# Side-chain edits in a minibinder for a Stentor DUF1279 protein

A tryptophan, one of two on the target's helices, stood out among the apolar residues, threonines and lysines of the site. The target was a DUF1279 domain-containing protein from Stentor coeruleus, and the binder had 92 residues in two helices. All structures and binding outcomes were predictions, unsupported by affinity measurements.

Target sequence: MASLFENWKKHLEEIGIDKNQIIKGTFVFTGIASLYVTSLWGLCYVLSPTRYLVNTIKWNYLTKAYENGMMKAKEAKFLQKMPEQYRGRLTLSFGEMLALKVVLAPVGLPFKVWLTVKIMQVTNQR

Starting binder, the initial lead: SMIKKIERLDKKADETLEDLLDPIVSYFVAQMKSFKEIIKILKDKNNKNPEKEIKKILKKMEESEKKFIKGVKKVFKNFIKFRKKLVEEIEN

Backbone model:
Amino acid sequence: MASLFENWKKHLEEIGIDKNQIIKGTFVFTGIASLYVTSLWGLCYVLSPTRYLVNTIKWNYLTKAYENGMMKAKEAKFLQKMPEQYRGRLTLSFGEMLALKVVLAPVGLPFKVWLTVKIMQVTNQR
Amino acid sequence: SMIKKIERLDKKADETLEDLLDPIVSYFVAQMKSFKEIIKILKDKNNKNPEKEIKKILKKMEESEKKFIKGVKKVFKNFIKFRKKLVEEIEN
């Protein structure tokens, strides 16, 4: 994991040499990050894994992330506009996703970077 | 550092997606409501002039689409502004 991250960090620095590559790289990363978050939200909607883990493991870091995620989900304007019959589950799952994203960040961020570099390598072949 | 810039990009990507969801949800809810209203009018056998009522609903749907496009454009403009600043920081 750590050595793989260092290899992708090196390749990412090579992207940063050229302005056009920086622009393309930020676009690709943004797309990947958006898909990552959307997929994680879908997972939380279907399985509710974060609530299960909070109640089972009693890990303070996860519990605090869960509370913060729920607070942000309740403040989200787009969730408040959802039809009433889905609003509850969508709000809960969004908060769970935010919490899980924070806990998974040490793996999730390197993964998004790795995937960005791979896509850049493939698409730069002409 | 580059890692800090990637973290800022990651956070901005999440904020941009959330900001984009607001016009998407508003548009979807409005269009579904309008679609249900049209179906109700078409099923009402006592209504002898449904065309006028449906035309009003179609105009509302068009206005909602214009509002959606305007909202999406604003979100993308904000992200492009952020990206331009980030690119300048990376080059320097």

## 1. E18→P and R83→L

With E18→P and R83→L, predicted binding was greatly reduced. Binder E18 had grazed target F78, and binder R83 target I23, T26 and F27, but the candidate could not be placed reliably. Proline may have disrupted helix 1, although the edits were not separated.

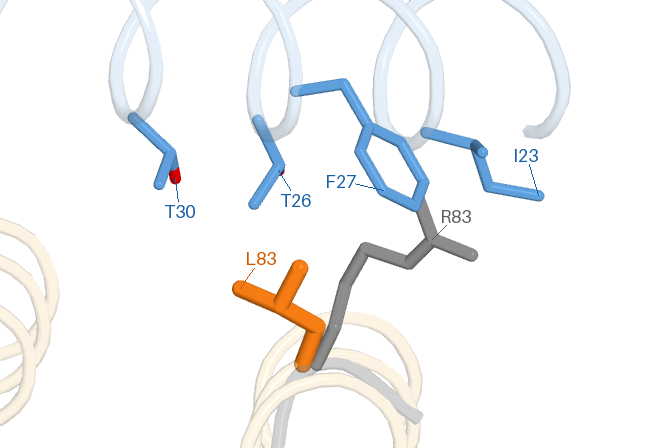
R83→L near target I23, T26, F27 and T30, with the old side chain gray, the new one orange and target residues blue. Dashes in these pictures mark polar contacts in a single prediction; a bond that most other predictions lack is treated as absent in the text.

## 2. D14→Y and L86→Q

The candidate carrying D14→Y and L86→Q scored far below the current lead. No dependable pose emerged. Tyrosine could not preserve the salt bridge from binder D14 to target K101, while glutamine replaced a leucine that had skimmed target T26. Either change could have been responsible.

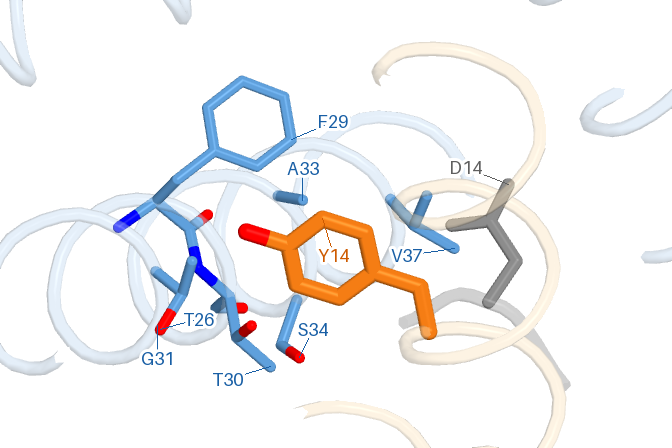
D14→Y laid onto the earlier pose, near target F29, T30, A33 and S34.

## 3. E18→Y

E18→Y improved predicted binding, and this candidate became the current lead. The glutamate on helix 1 had only brushed target F78, whereas tyrosine packed against target V37, F94 and L98. Binder L21 also gained contact with target W41. An aromatic ring probably suited this hydrophobic patch better than a carboxylate.

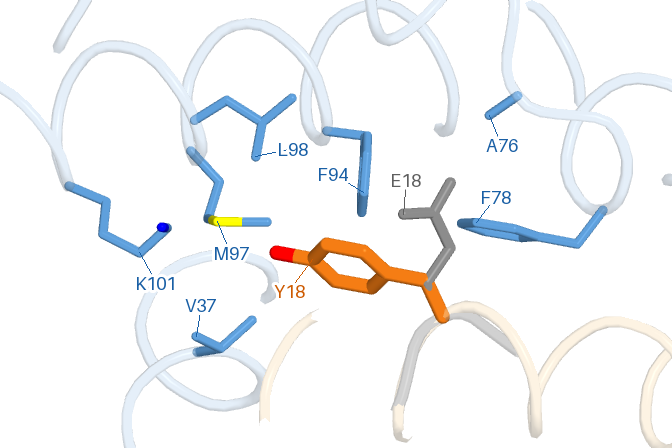
E18→Y among target V37, F78, F94 and L98.

## 4. I3→L and L17→T

Predicted affinity was essentially unchanged by I3→L and L17→T, and neither was kept. Binder L3 reached target F5, where isoleucine had lacked a steady partner. Binder T17 retained the leucine's packing against target S34 and V37 and hydrogen-bonded to that serine. Losses may have offset these gains: binder I6 left target V113, and binder Y18 left target V37.

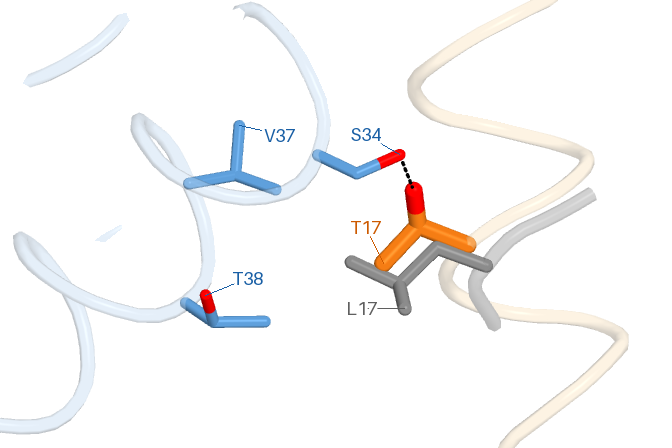
L17→T beside target S34, V37 and T38.

## 5. K52→Q and E91→L

Together, K52→Q and E91→L gave a better predicted binder, and both were carried forward. Binder position 52 had no steady target contact in either form. Near the end of helix 2, L91 kept the glutamate's contact with target K19 and added target I22. This extra apolar packing was the likelier cause, though it was not tested alone.

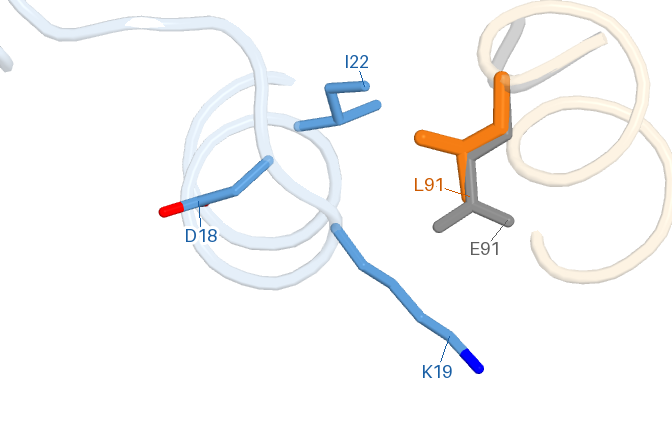
E91→L beside target D18, K19 and I22.

## 6. I6→M and L21→I

After I6→M and L21→I, the modelled interaction got much weaker. Binder I6 had rested against target W8, F29 and V113, of which methionine retained only F29. Binder I21 still met target W41 and F78, but binder Y18 lost target L98. New packing of binder E7 against target L109 and binder D22 against target K81 apparently could not replace the lost hydrophobic contacts.

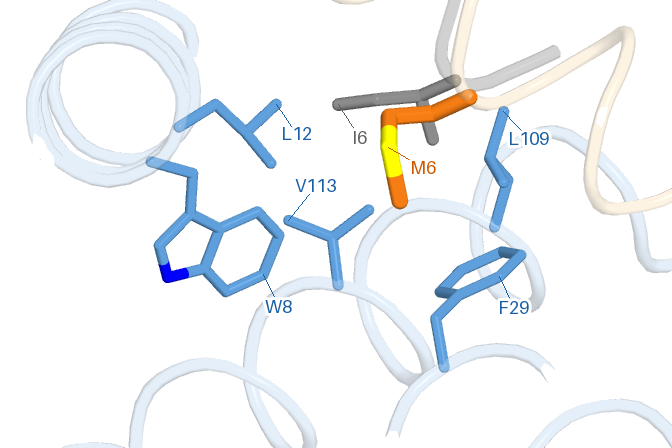
I6→M among target W8, L12, F29, L109 and V113.

## 7. E7→G and R83→A

E7→G with R83→A scored about level with the current lead and was set aside. Glycine gave up a marginal contact with target L109. Binder R83 had packed against target T26, whereas alanine only grazed target T26 and F27; meanwhile binder F79 gained target F27. Neither long side chain appeared essential.

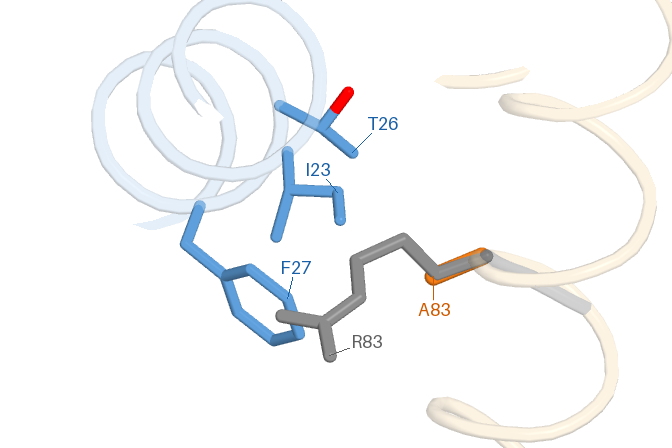
R83→A near target I23, T26 and F27.

## 8. I6→K

I6→K made a far poorer predicted binder. The isoleucine had lain against target W8, F29 and V113, and the lysine candidate had no reliable pose. Burying a charge in this apolar cluster was probably too costly.

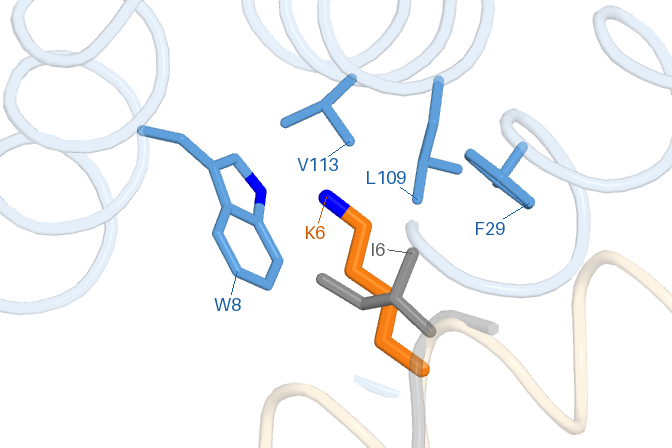
I6→K laid onto the earlier pose, among target W8, F29, L109 and V113.

## 9. L21→Y and F79→W

With L21→Y and F79→W, predicted affinity was higher, and both entered the current lead. Binder Y21 preserved the leucine's packing against target W41 and F78 and added a hydrogen bond to target T38. On helix 2, F79 had met only target T30; tryptophan spanned target T26, F27 and T30, hydrogen-bonding to the last. Binder R83 gained target I23, while binder Y18 lost target M97. Rings bearing a polar group plausibly suited these surfaces, where threonines lay beside aromatic residues.

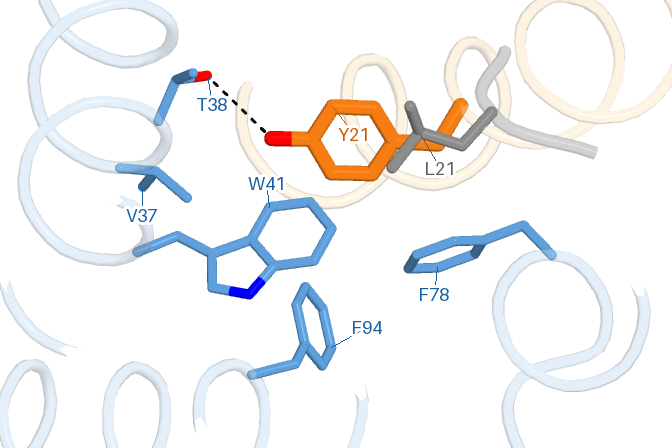
L21→Y among target V37, T38, W41, F78 and F94.

## 10. E7→K and K84→D

E7→K and K84→D left predicted binding about the same and were not retained. Binder K7 packed against target L109, which glutamate had merely brushed, and binder position 84 had no steady partner before or after. The added contact brought no evident benefit.

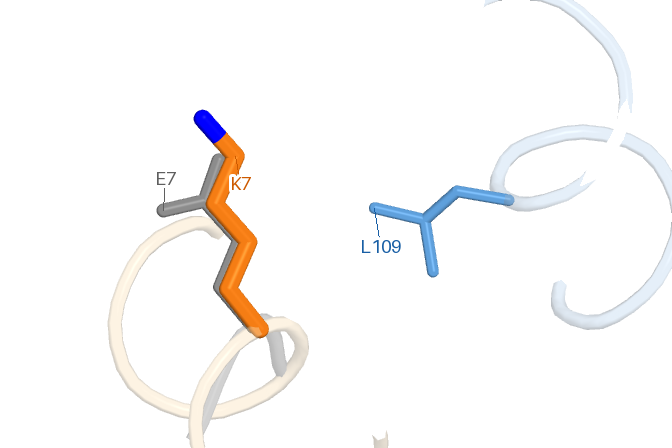
E7→K beside target L109.

## 11. K84→D

Alone, K84→D scored on a par with the current lead and was dropped. Neither side chain engaged the target steadily, which probably explained why the charge could be reversed.

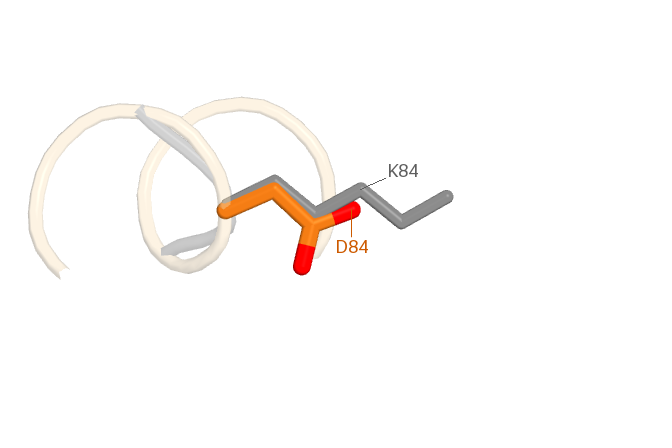
K84→D, with no target residue close enough to be drawn.

## 12. W79→F and V87→A

Combining W79→F with V87→A reduced predicted binding. Phenylalanine still touched target T30 but lost the hydrogen bond to it, along with packing against target T26 and F27. Binder A87 kept target I22 but lost the valine's contact with target I23. Both smaller residues covered less surface, so either might have contributed.

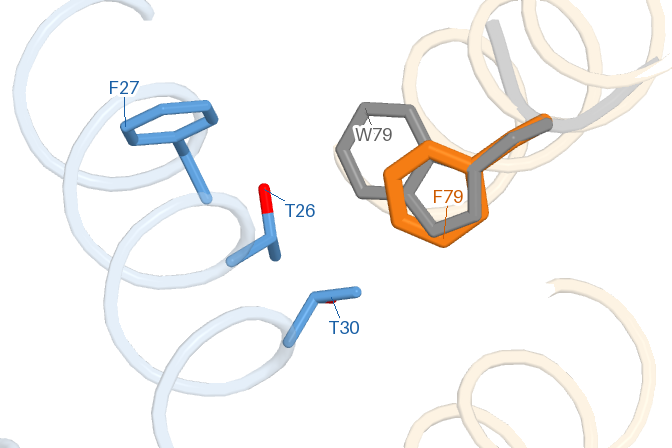
W79→F beside target T26, F27 and T30.

## 13. S34→G and W79→F

The binder edits S34→G and W79→F weakened the modelled interaction. Binder position 34 made no steady target contact as serine or glycine. Binder F79 again retained only packing against target T30, and binder R83 lost target I23. The contacts pointed to the ring change, although glycine could also have loosened helix 1.

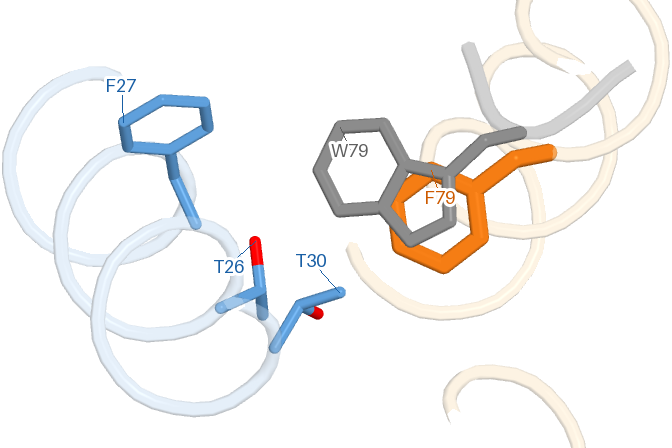
W79→F with target T26, F27 and T30.

## 14. W79→F

By itself, W79→F lowered predicted affinity. Packing against target T26 and F27 disappeared, as did the hydrogen bond to target T30 and the contact of binder R83 with target I23. This candidate isolated the tryptophan's contribution, which likely came from its broad ring and its NH donor.

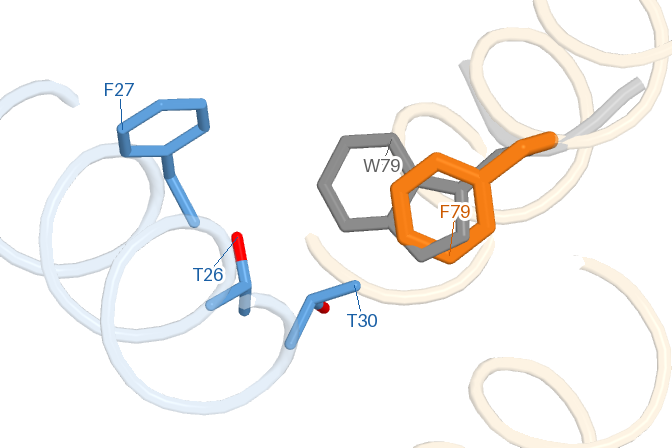
W79→F facing target T26, F27 and T30.

## 15. W79→F and R83→Q

When W79→F was paired with R83→Q, predicted binding was effectively unchanged, so the current lead stayed. Binder F79 lacked the tryptophan's hydrogen bond but packed against target F27 and T30. Where arginine had leaned on target I23, glutamine hydrogen-bonded to that residue's backbone and to target T26. Binder Q83 and I80 also met target F27. Given the result for W79→F alone, glutamine appeared to compensate for the smaller ring.

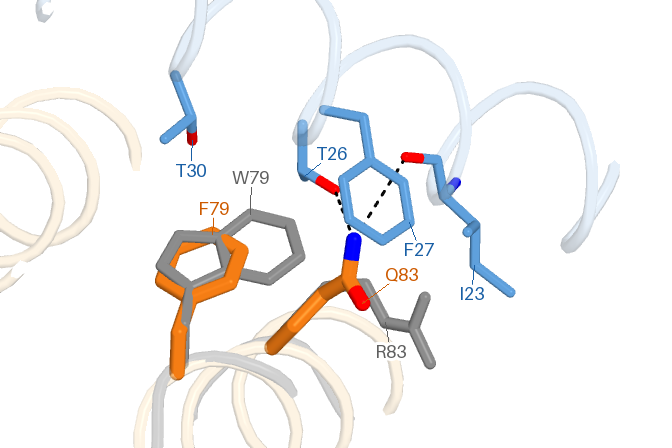
W79→F and R83→Q near target I23, T26, F27 and T30.

## 16. E88→D

E88→D made no appreciable difference to predicted affinity and was not adopted. Glutamate had just reached target K19, and the shorter aspartate had no steady partner. That fringe contact seemed to matter little.

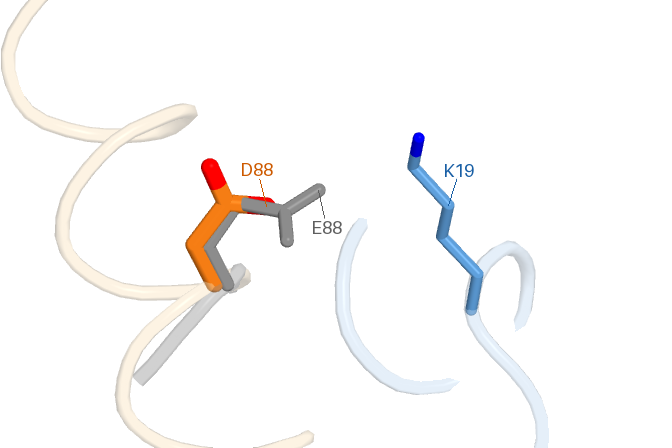
E88→D near target K19.

## 17. I3→L

With I3→L, the modelled interaction held steady, and the current lead kept its isoleucine. Binder I3 had packed against target F5, whereas leucine only skimmed target L109. The start of helix 1 seemed to tolerate this change in branching.

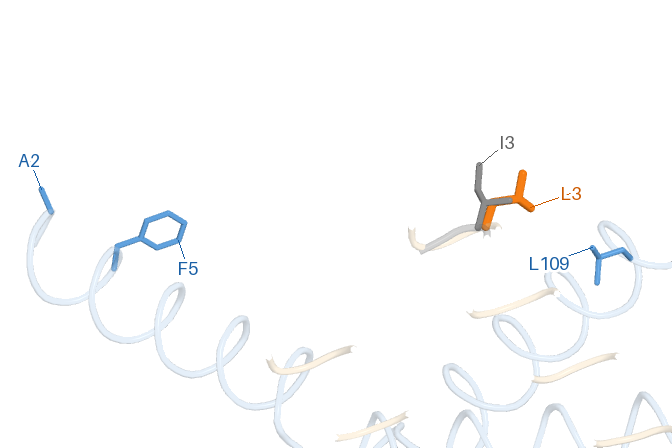
I3→L near target A2, F5 and L109.

## 18. L17→E and V29→W

L17→E plus V29→W scored far below the current lead. Binder L17 had packed against target S34 and V37, and binder V29 had grazed target K81 and P83; the candidate yielded no trustworthy pose. A buried carboxylate or a crowding tryptophan could have been the cause, but the contacts could not distinguish them.

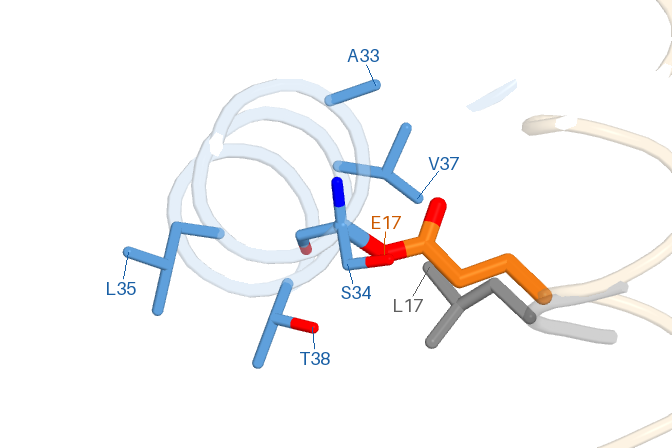
L17→E near target A33, S34, V37 and T38.

## The final design and what the predictions favored

The best design was candidate 9, carrying E18→Y, L21→Y, K52→Q, F79→W and E91→L. It was a far better predicted binder than the start, with a confidently modelled interface.

Final binder: SMIKKIERLDKKADETLYDLYDPIVSYFVAQMKSFKEIIKILKDKNNKNPEQEIKKILKKMEESEKKFIKGVKKVFKNWIKFRKKLVEEILN

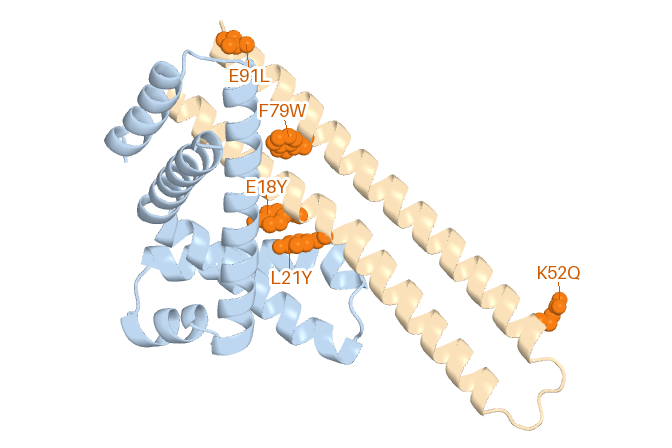
The final complex, with the target pale blue, the binder pale orange and side chains that differ from the start as orange spheres.

On helix 1, the predictions favored isoleucine at binder position 6, against target F5, W8 and F29, and two tyrosines: Y18 against target V37, F94 and L98, and Y21 against target W41 and F78, hydrogen-bonded to target T38. Binder L9, A13, L17 and V25 continued this apolar face. Alongside it, binder D10, D14 and D22 formed salt bridges with target K112, K101 and K81, respectively, though none was tested alone.

On helix 2, they favored packing combined with hydrogen bonding around target T26, F27 and T30, supplied by binder W79 or, comparably, by binder F79 with Q83. Aliphatic binder residues V87, I90 and L91 gathered around target I22.

The predictions argued against lysine at binder position 6 and against shrinking W79 without compensation. Binder M6, Y14, E17 and P18 were also suspect, although each came with a second edit. The changes tried at peripheral binder positions 3, 7, 84 and 88 offered no predicted gain.